The nanobody covered a mostly helical surface of an HPt domain-containing protein from Lachnospiraceae, where phenylalanine, leucine and methionine side chains lay alongside polar residues and a helical glycine. All structures and outcomes described here were predicted by computation, and none was measured in an experiment.

Target sequence: MNEENKKLLLEAGVDLDRTMERFMNNEGLYLKFLKRFPEDPNYAQMKENIENRQYEEAFKNAHTLKGLSGNLGLEPFYQTISALTEQLRNQNLDHLEESMKEAEEVYGMLIQKISRL

Starting nanobody sequence: EVQLVESGGGLVQPGRSLTLSCAASGFTVSTNGMGWYRQAPGKQRELVAAISGGSTYYADSVKGRFTISRDNAKNSIYLQMNSLRPEDTALYYCAKWNANIPAMLPHILPDYWGQGTQVTVSS

The starting binder engaged the target through its CDR3 loop. Binder M104 lay against target F33, L68 and L72, binder H107 against target L29 and F33, and binder I108 against target F23 and N71. Binder A99 also met target N71, while binder L109 touched target M24 and shared a main-chain hydrogen bond with target R22. This sequence was the initial working design, and all mutations were made in the binder.

Trial 1, I101L/L109D, was predicted to be harmful. Binder I101 had only grazed target T64 and L68, whereas binder L109 had rested on target M24. The variant could not be placed reliably, so its contacts were unknown, but a charged aspartate is plausibly a poor partner for methionine.

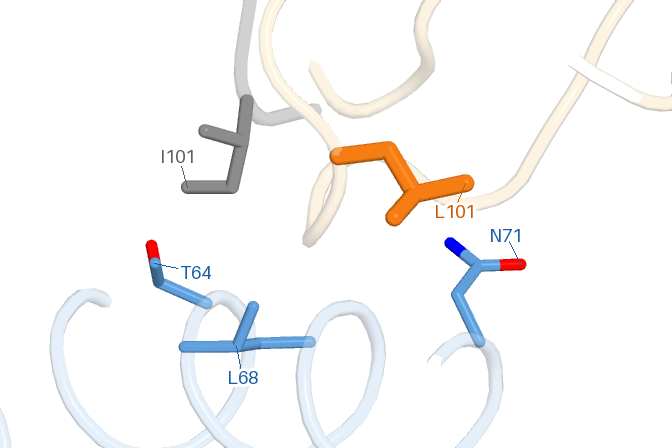
I101L near target T64, L68 and N71, with the variant overlaid on the earlier pose, the old side chain in gray, the new in orange and target residues in blue. Here and below, any dashes link polar atoms that lie close in one sampled model; the description keeps to bonds found in a majority of the models.

In trial 2, N100T/M104R was strongly disfavored by the calculation. Binder N100 had been marginal to the interface, near target H63 and T64, but binder M104 had occupied the hydrophobic patch around target F33 and L68. No dependable complex emerged, possibly because burying arginine there would strip water from its charge.

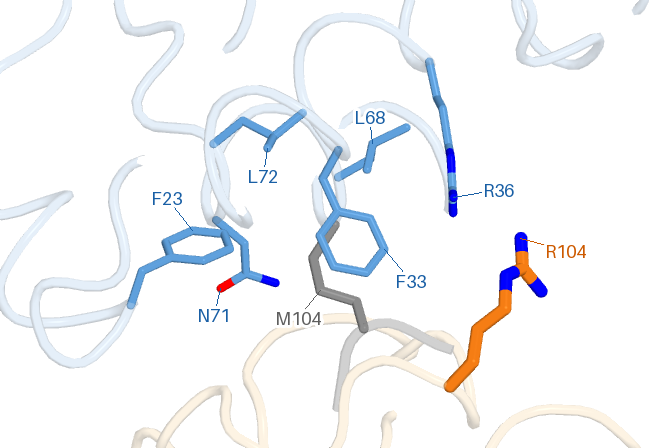
M104R overlaid on the earlier pose, among target F23, F33, R36, L68 and L72.

Predicted affinity fell with I101F/L109I in trial 3. Both positions stayed hydrophobic, yet the binding geometry became uncertain. A ring may have fitted badly beside target T64 and L68, or isoleucine, which branches next to the backbone, may have disturbed the hydrogen bond to target R22.

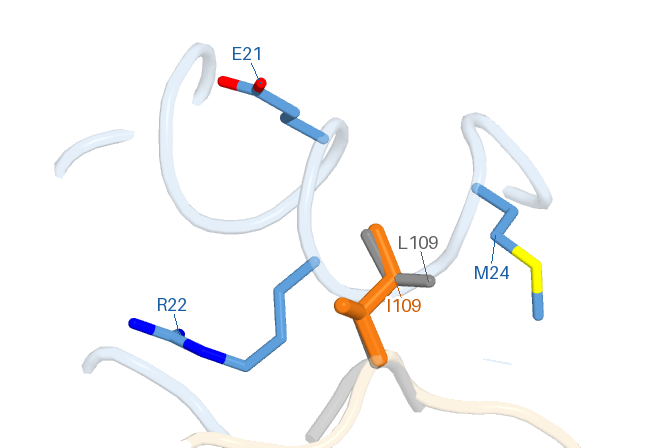
L109I beside target E21, R22 and M24.

Trial 4, A99Q/M104F/H107F, underperformed in silico by a wide margin. It enlarged the small side chain against target N71 and put phenylalanine at both positions that had bordered target F33. Crowding was a possible cause, although no reliable arrangement was available to show it.

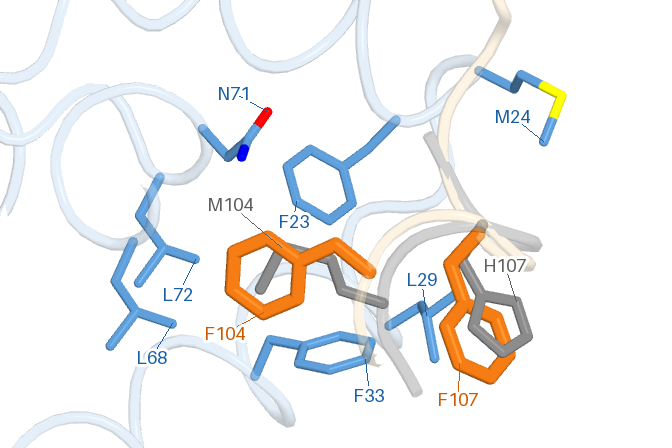
M104F and H107F with target F23, L29, F33, L68 and L72.

The calculation disfavored M104F/I108L in trial 5. The original pair had covered target F23, F33, L68, N71 and L72, and their replacements left the binder without a well-defined position. Since both new residues were nonpolar, this patch appeared to require a particular shape as well as hydrophobicity.

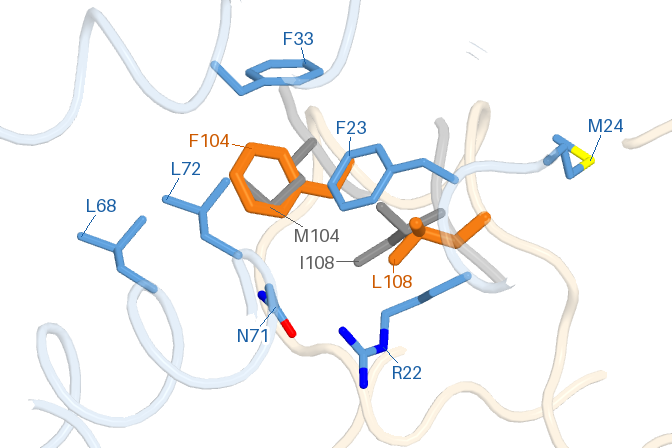
M104F and I108L near target F23, F33, L68, N71 and L72.

With N98D/M104I in trial 6, predicted affinity fell sharply. Binder N98 had brushed target G67 and N71, which offer no positive charge to pair with aspartate. Isoleucine may also have lacked the reach of methionine toward target F33, L68 and L72, but the new contacts could not be established.

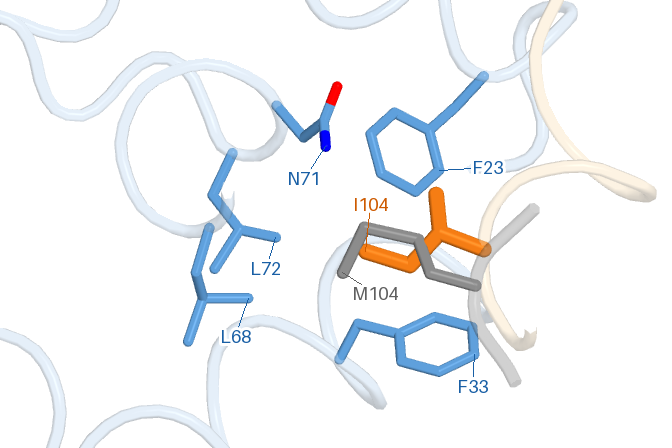
M104I facing target F23, F33, L68 and L72.

Trial 7, M104V/I108V, was predicted to be very harmful. Both mutations shortened side chains that had reached target phenylalanines, F33 and F23 respectively, and the complex was no longer well defined. A loss of buried nonpolar surface would be consistent with this result.

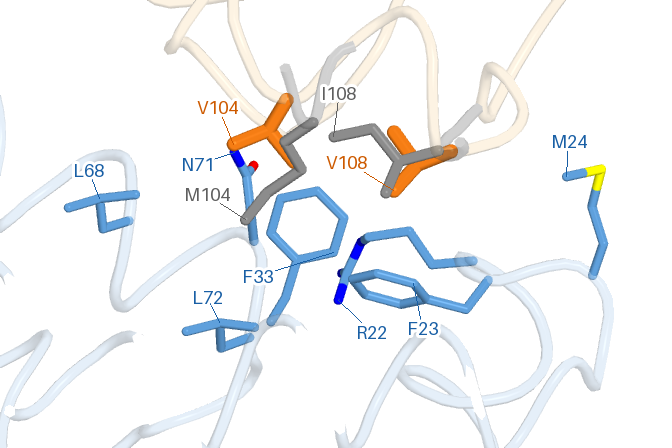
M104V and I108V with target F23, F33, L68, N71 and L72.

In trial 8, N98D/L109K/D111N underperformed in silico, and the starting sequence remained the working design. Binder N98 and D111 had made only glancing contact with target N71, so the more evident change was a charge in place of the leucine on target M24. With the variant's placement unsettled, that explanation stayed tentative.

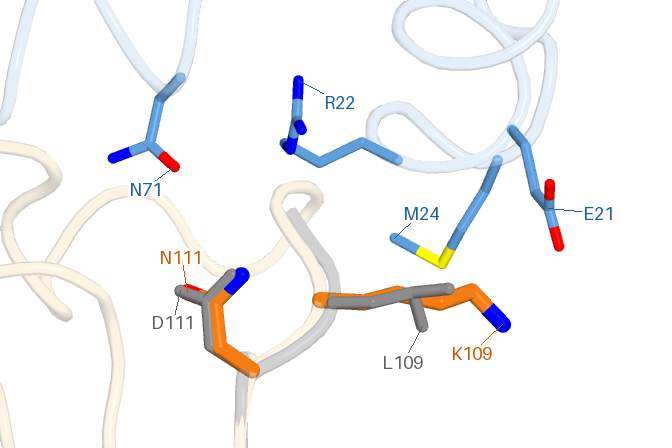
L109K and D111N overlaid on the earlier pose, near target E21, R22, M24 and N71.

With T31D/A99L in trial 9, predicted affinity rose sharply, and both mutations entered the working design. Where alanine had met only target N71, binder L99 lay across target G67, G70 and N71 and formed a backbone hydrogen bond to that asparagine. Binder I101 also gained contact with target G67. Glycines leave a helix face open, and leucine probably filled that space better than alanine. Binder position 31 went from grazing target H63 to having no persistent contact, which pointed toward A99L, although neither mutation was tested alone.

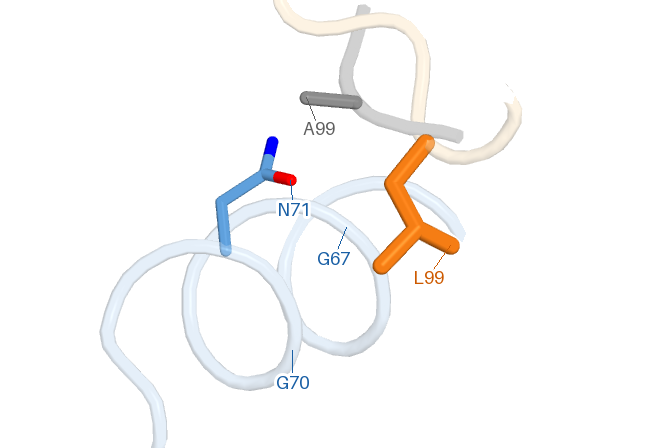
A99L beside target G67, G70 and N71.

Trial 10, L99F/I101L/H107Y, was strongly disfavored by the calculation relative to the new working design. Binder F99 still covered target G67, G70 and N71 and reached target Y78, but the backbone hydrogen bond was gone. Binder L101 kept target L68 and lost target G67, while binder Y107 retained the histidine's partners. These losses may have outweighed the added aromatic contact.

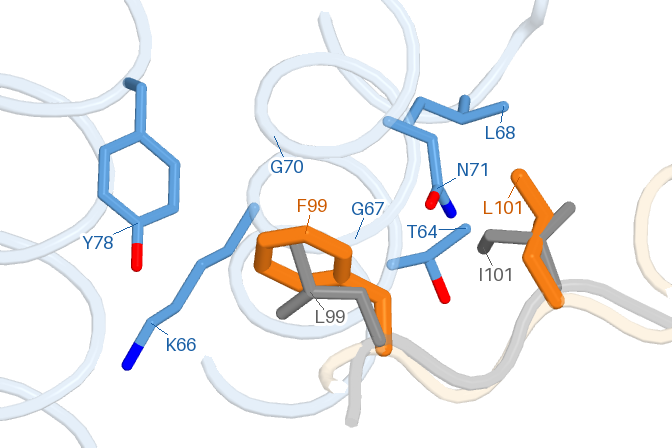
L99F and I101L with target G67, L68, G70, N71 and Y78.

In trial 11, N98D/A103E was predicted to be very harmful. Binder E103 formed a salt bridge with target R36 and settled against target F33, which alanine had scarcely reached. Binder M104 gained target F23, and binder D98 came lightly onto target G67 and N71. However, binder L99 lost target G70 and its hydrogen bond to target N71, and binder I101 lost target G67. The loop seemed to have shifted at a cost the ion pair did not repay.

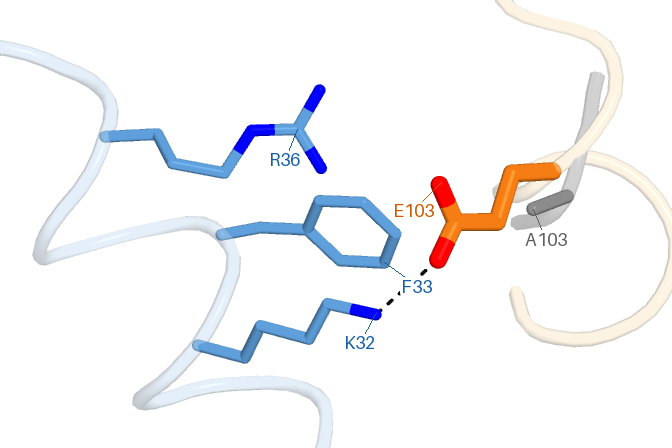
A103E near target K32, F33 and R36, with the old binder overlaid on the new pose.

Predicted affinity fell steeply with L99T/I101F/L109Q in trial 12. Polar residues replaced the leucines that had covered the target glycines and target M24, and a ring replaced the isoleucine on target G67 and L68. No trustworthy binding mode remained, perhaps because hydrophobic contact was weakened at both ends of the binding segment.

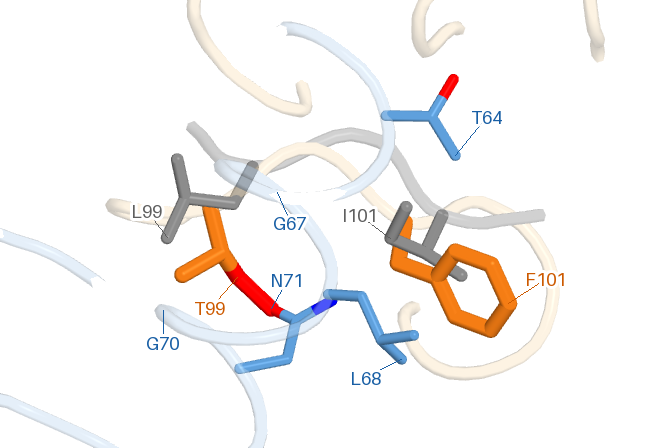
L99T and I101F near target T64, G67, L68, G70 and N71.

Trial 13, N98D/N100D, greatly underperformed in silico. Neither asparagine had held a stable contact in the working design, and afterward binder D100 merely skimmed target N71. The contacts did not explain the loss, though two nearby negative charges could have altered the loop's shape.

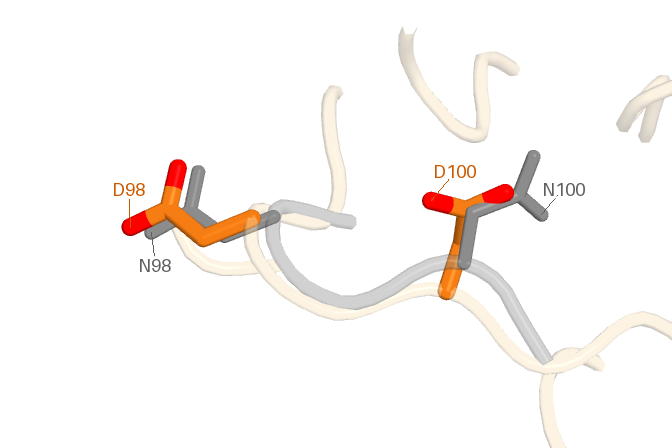
N98D and N100D, with no target residue close enough to be drawn.

The calculation strongly disfavored N100D/P102L in trial 14. Neither original residue had touched the target consistently, and the variant's position was uncertain, so contacts offered no explanation. Proline restricts the backbone, and its removal may have changed how CDR3 was presented in this sequence.

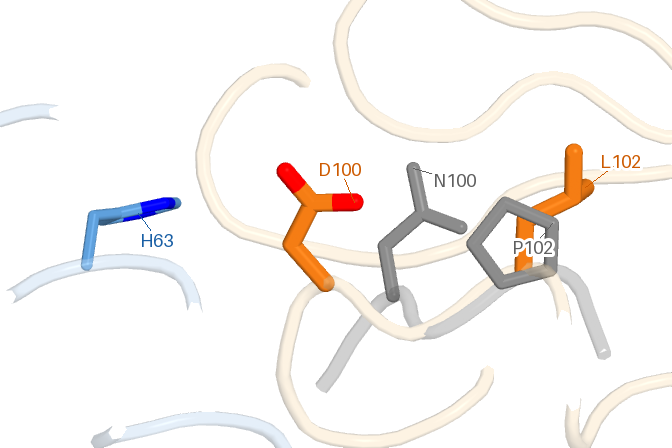
N100D and P102L with target H63.

In trial 15, L99I/A103L/H107F was predicted to be very harmful. It moved the branch point of the side chain covering the target glycines and added bulk at two positions near target F33. Either change could have spoiled the fit, but the modelled complex was too uncertain to distinguish them.

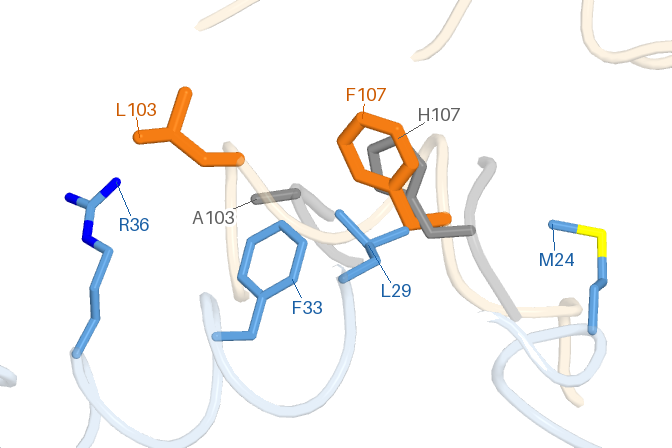
A103L and H107F near target M24, L29, F33 and R36.

Trial 16, I101L/H107F/L109K, produced a large fall in predicted affinity. The replaced residues had contacted target G67 and L68, target L29 and F33, and target R22 and M24, respectively. New contacts could not be assigned, but altered shapes and a charge beside the target methionine were plausible liabilities.

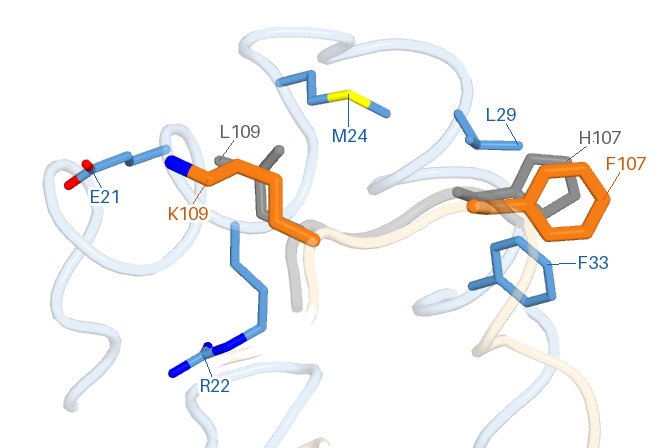
H107F and L109K with target E21, R22, M24, L29 and F33.

In trial 17, S52A/N100D/P102L was predicted to be helpful and was carried into the working design. Binder D100 lay against target T64 and formed a hydrogen bond with it, a pairing that suits a carboxylate and a hydroxyl. Binder I101 also reached target T64, and binder D31 gained a backbone hydrogen bond to target H63. Binder L99 picked up target L68 while giving up target G70 and N71, including the hydrogen bond.

Binder positions 52 and 102 had no lasting target contact before or after. Even so, this variant differed from that of trial 14 only by S52A, so the CDR2 alanine made the difference in this background. Its effect was presumably indirect, perhaps through the way CDR3 sat against the nanobody.

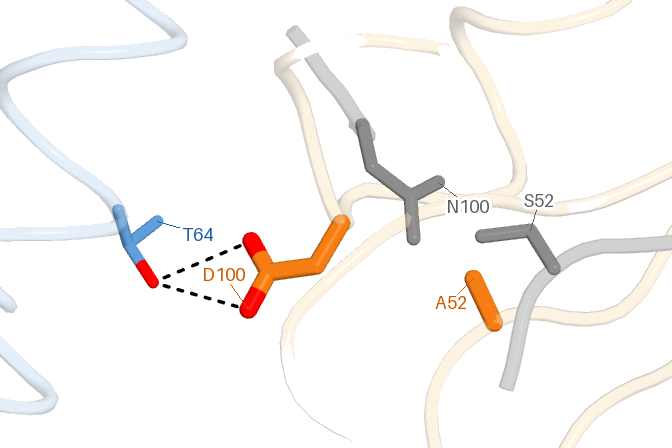
S52A and N100D with target T64.

Trial 18, M104E/H107Y, underperformed the updated working design by a wide margin in silico. Binder M104 had been nestled among target F23, F33 and L68, with binder H107 on target L29 and F33. The variant found no clear placement, and glutamate, like arginine earlier, probably suited this nonpolar patch poorly.

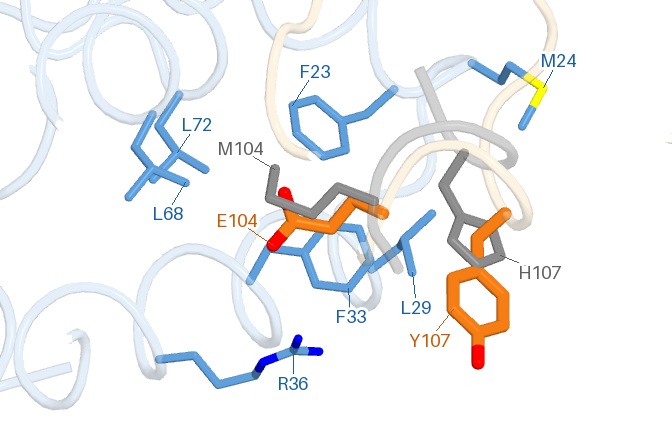
M104E and H107Y among target F23, L29, F33, R36 and L68.

In trial 19, D31F/D100E/L109D was strongly disfavored by the calculation. The original residues had formed hydrogen bonds with target H63, T64 and R22, respectively, and no convincing complex was obtained after their replacement. The longer glutamate may have missed target T64, while aspartate again put a charge in the position facing target M24.

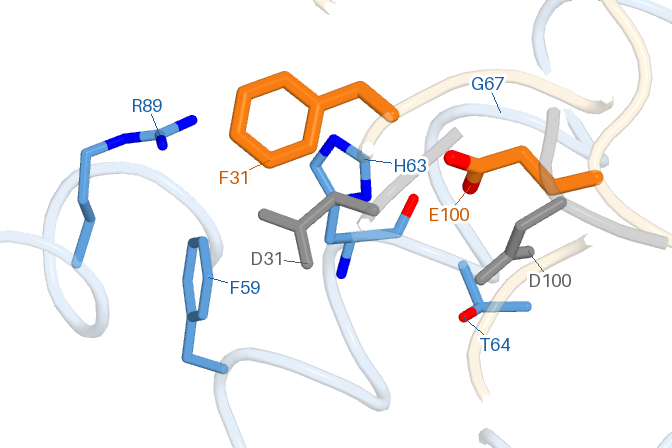
D31F and D100E near target F59, H63, T64, G67 and R89.

The best design overall came from trial 17. It carried T31D/S52A/A99L/N100D/P102L, greatly outperformed the starting nanobody in silico and had a confidently predicted interface.

Final nanobody sequence: EVQLVESGGGLVQPGRSLTLSCAASGFTVSDNGMGWYRQAPGKQRELVAAIAGGSTYYADSVKGRFTISRDNAKNSIYLQMNSLRPEDTALYYCAKWNLDILAMLPHILPDYWGQGTQVTVSS

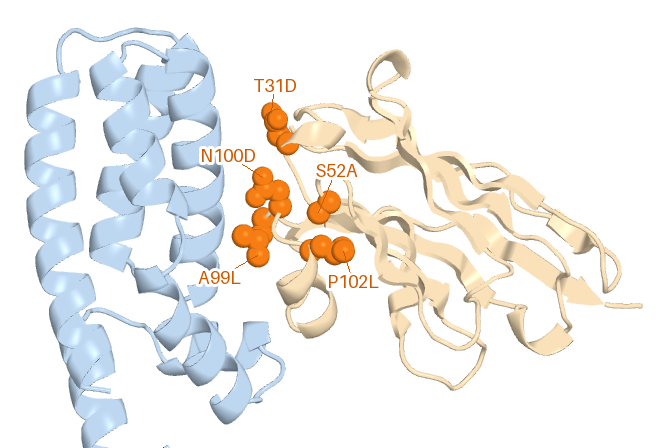
The whole final complex, with the target in pale blue, the binder in pale orange and side chains that differ from the start as orange spheres.

Against this target, the predictions favored a closely fitted, largely hydrophobic CDR3. Its core was a flexible methionine at binder position 104 against target F23, F33 and L68, with histidine at 107 on target L29 and F33, isoleucine at 108 on target F23 and N71, and leucine at 109 covering target M24 while pairing its backbone with target R22. Around target G67 and L68, the preferred binder residues were the aliphatic L99 and I101. Hydrogen bonds came from binder D31 to target H63 and from binder D100 to target T64, although D100 was favored only together with A52 and L102.

The predictions disfavored variants with charged, aromatic or shorter branched residues at binder position 104, larger rings at 107, polar or charged residues at 109, or aspartate at 98. Even variants exchanging leucine and isoleucine at 99, 101, 108 or 109 fared poorly. Because mutations always came in groups, these preferences were inferred from combinations, which overall favored preserving the shape of the hydrophobic core and adding contacts along the target helix from H63 to L68.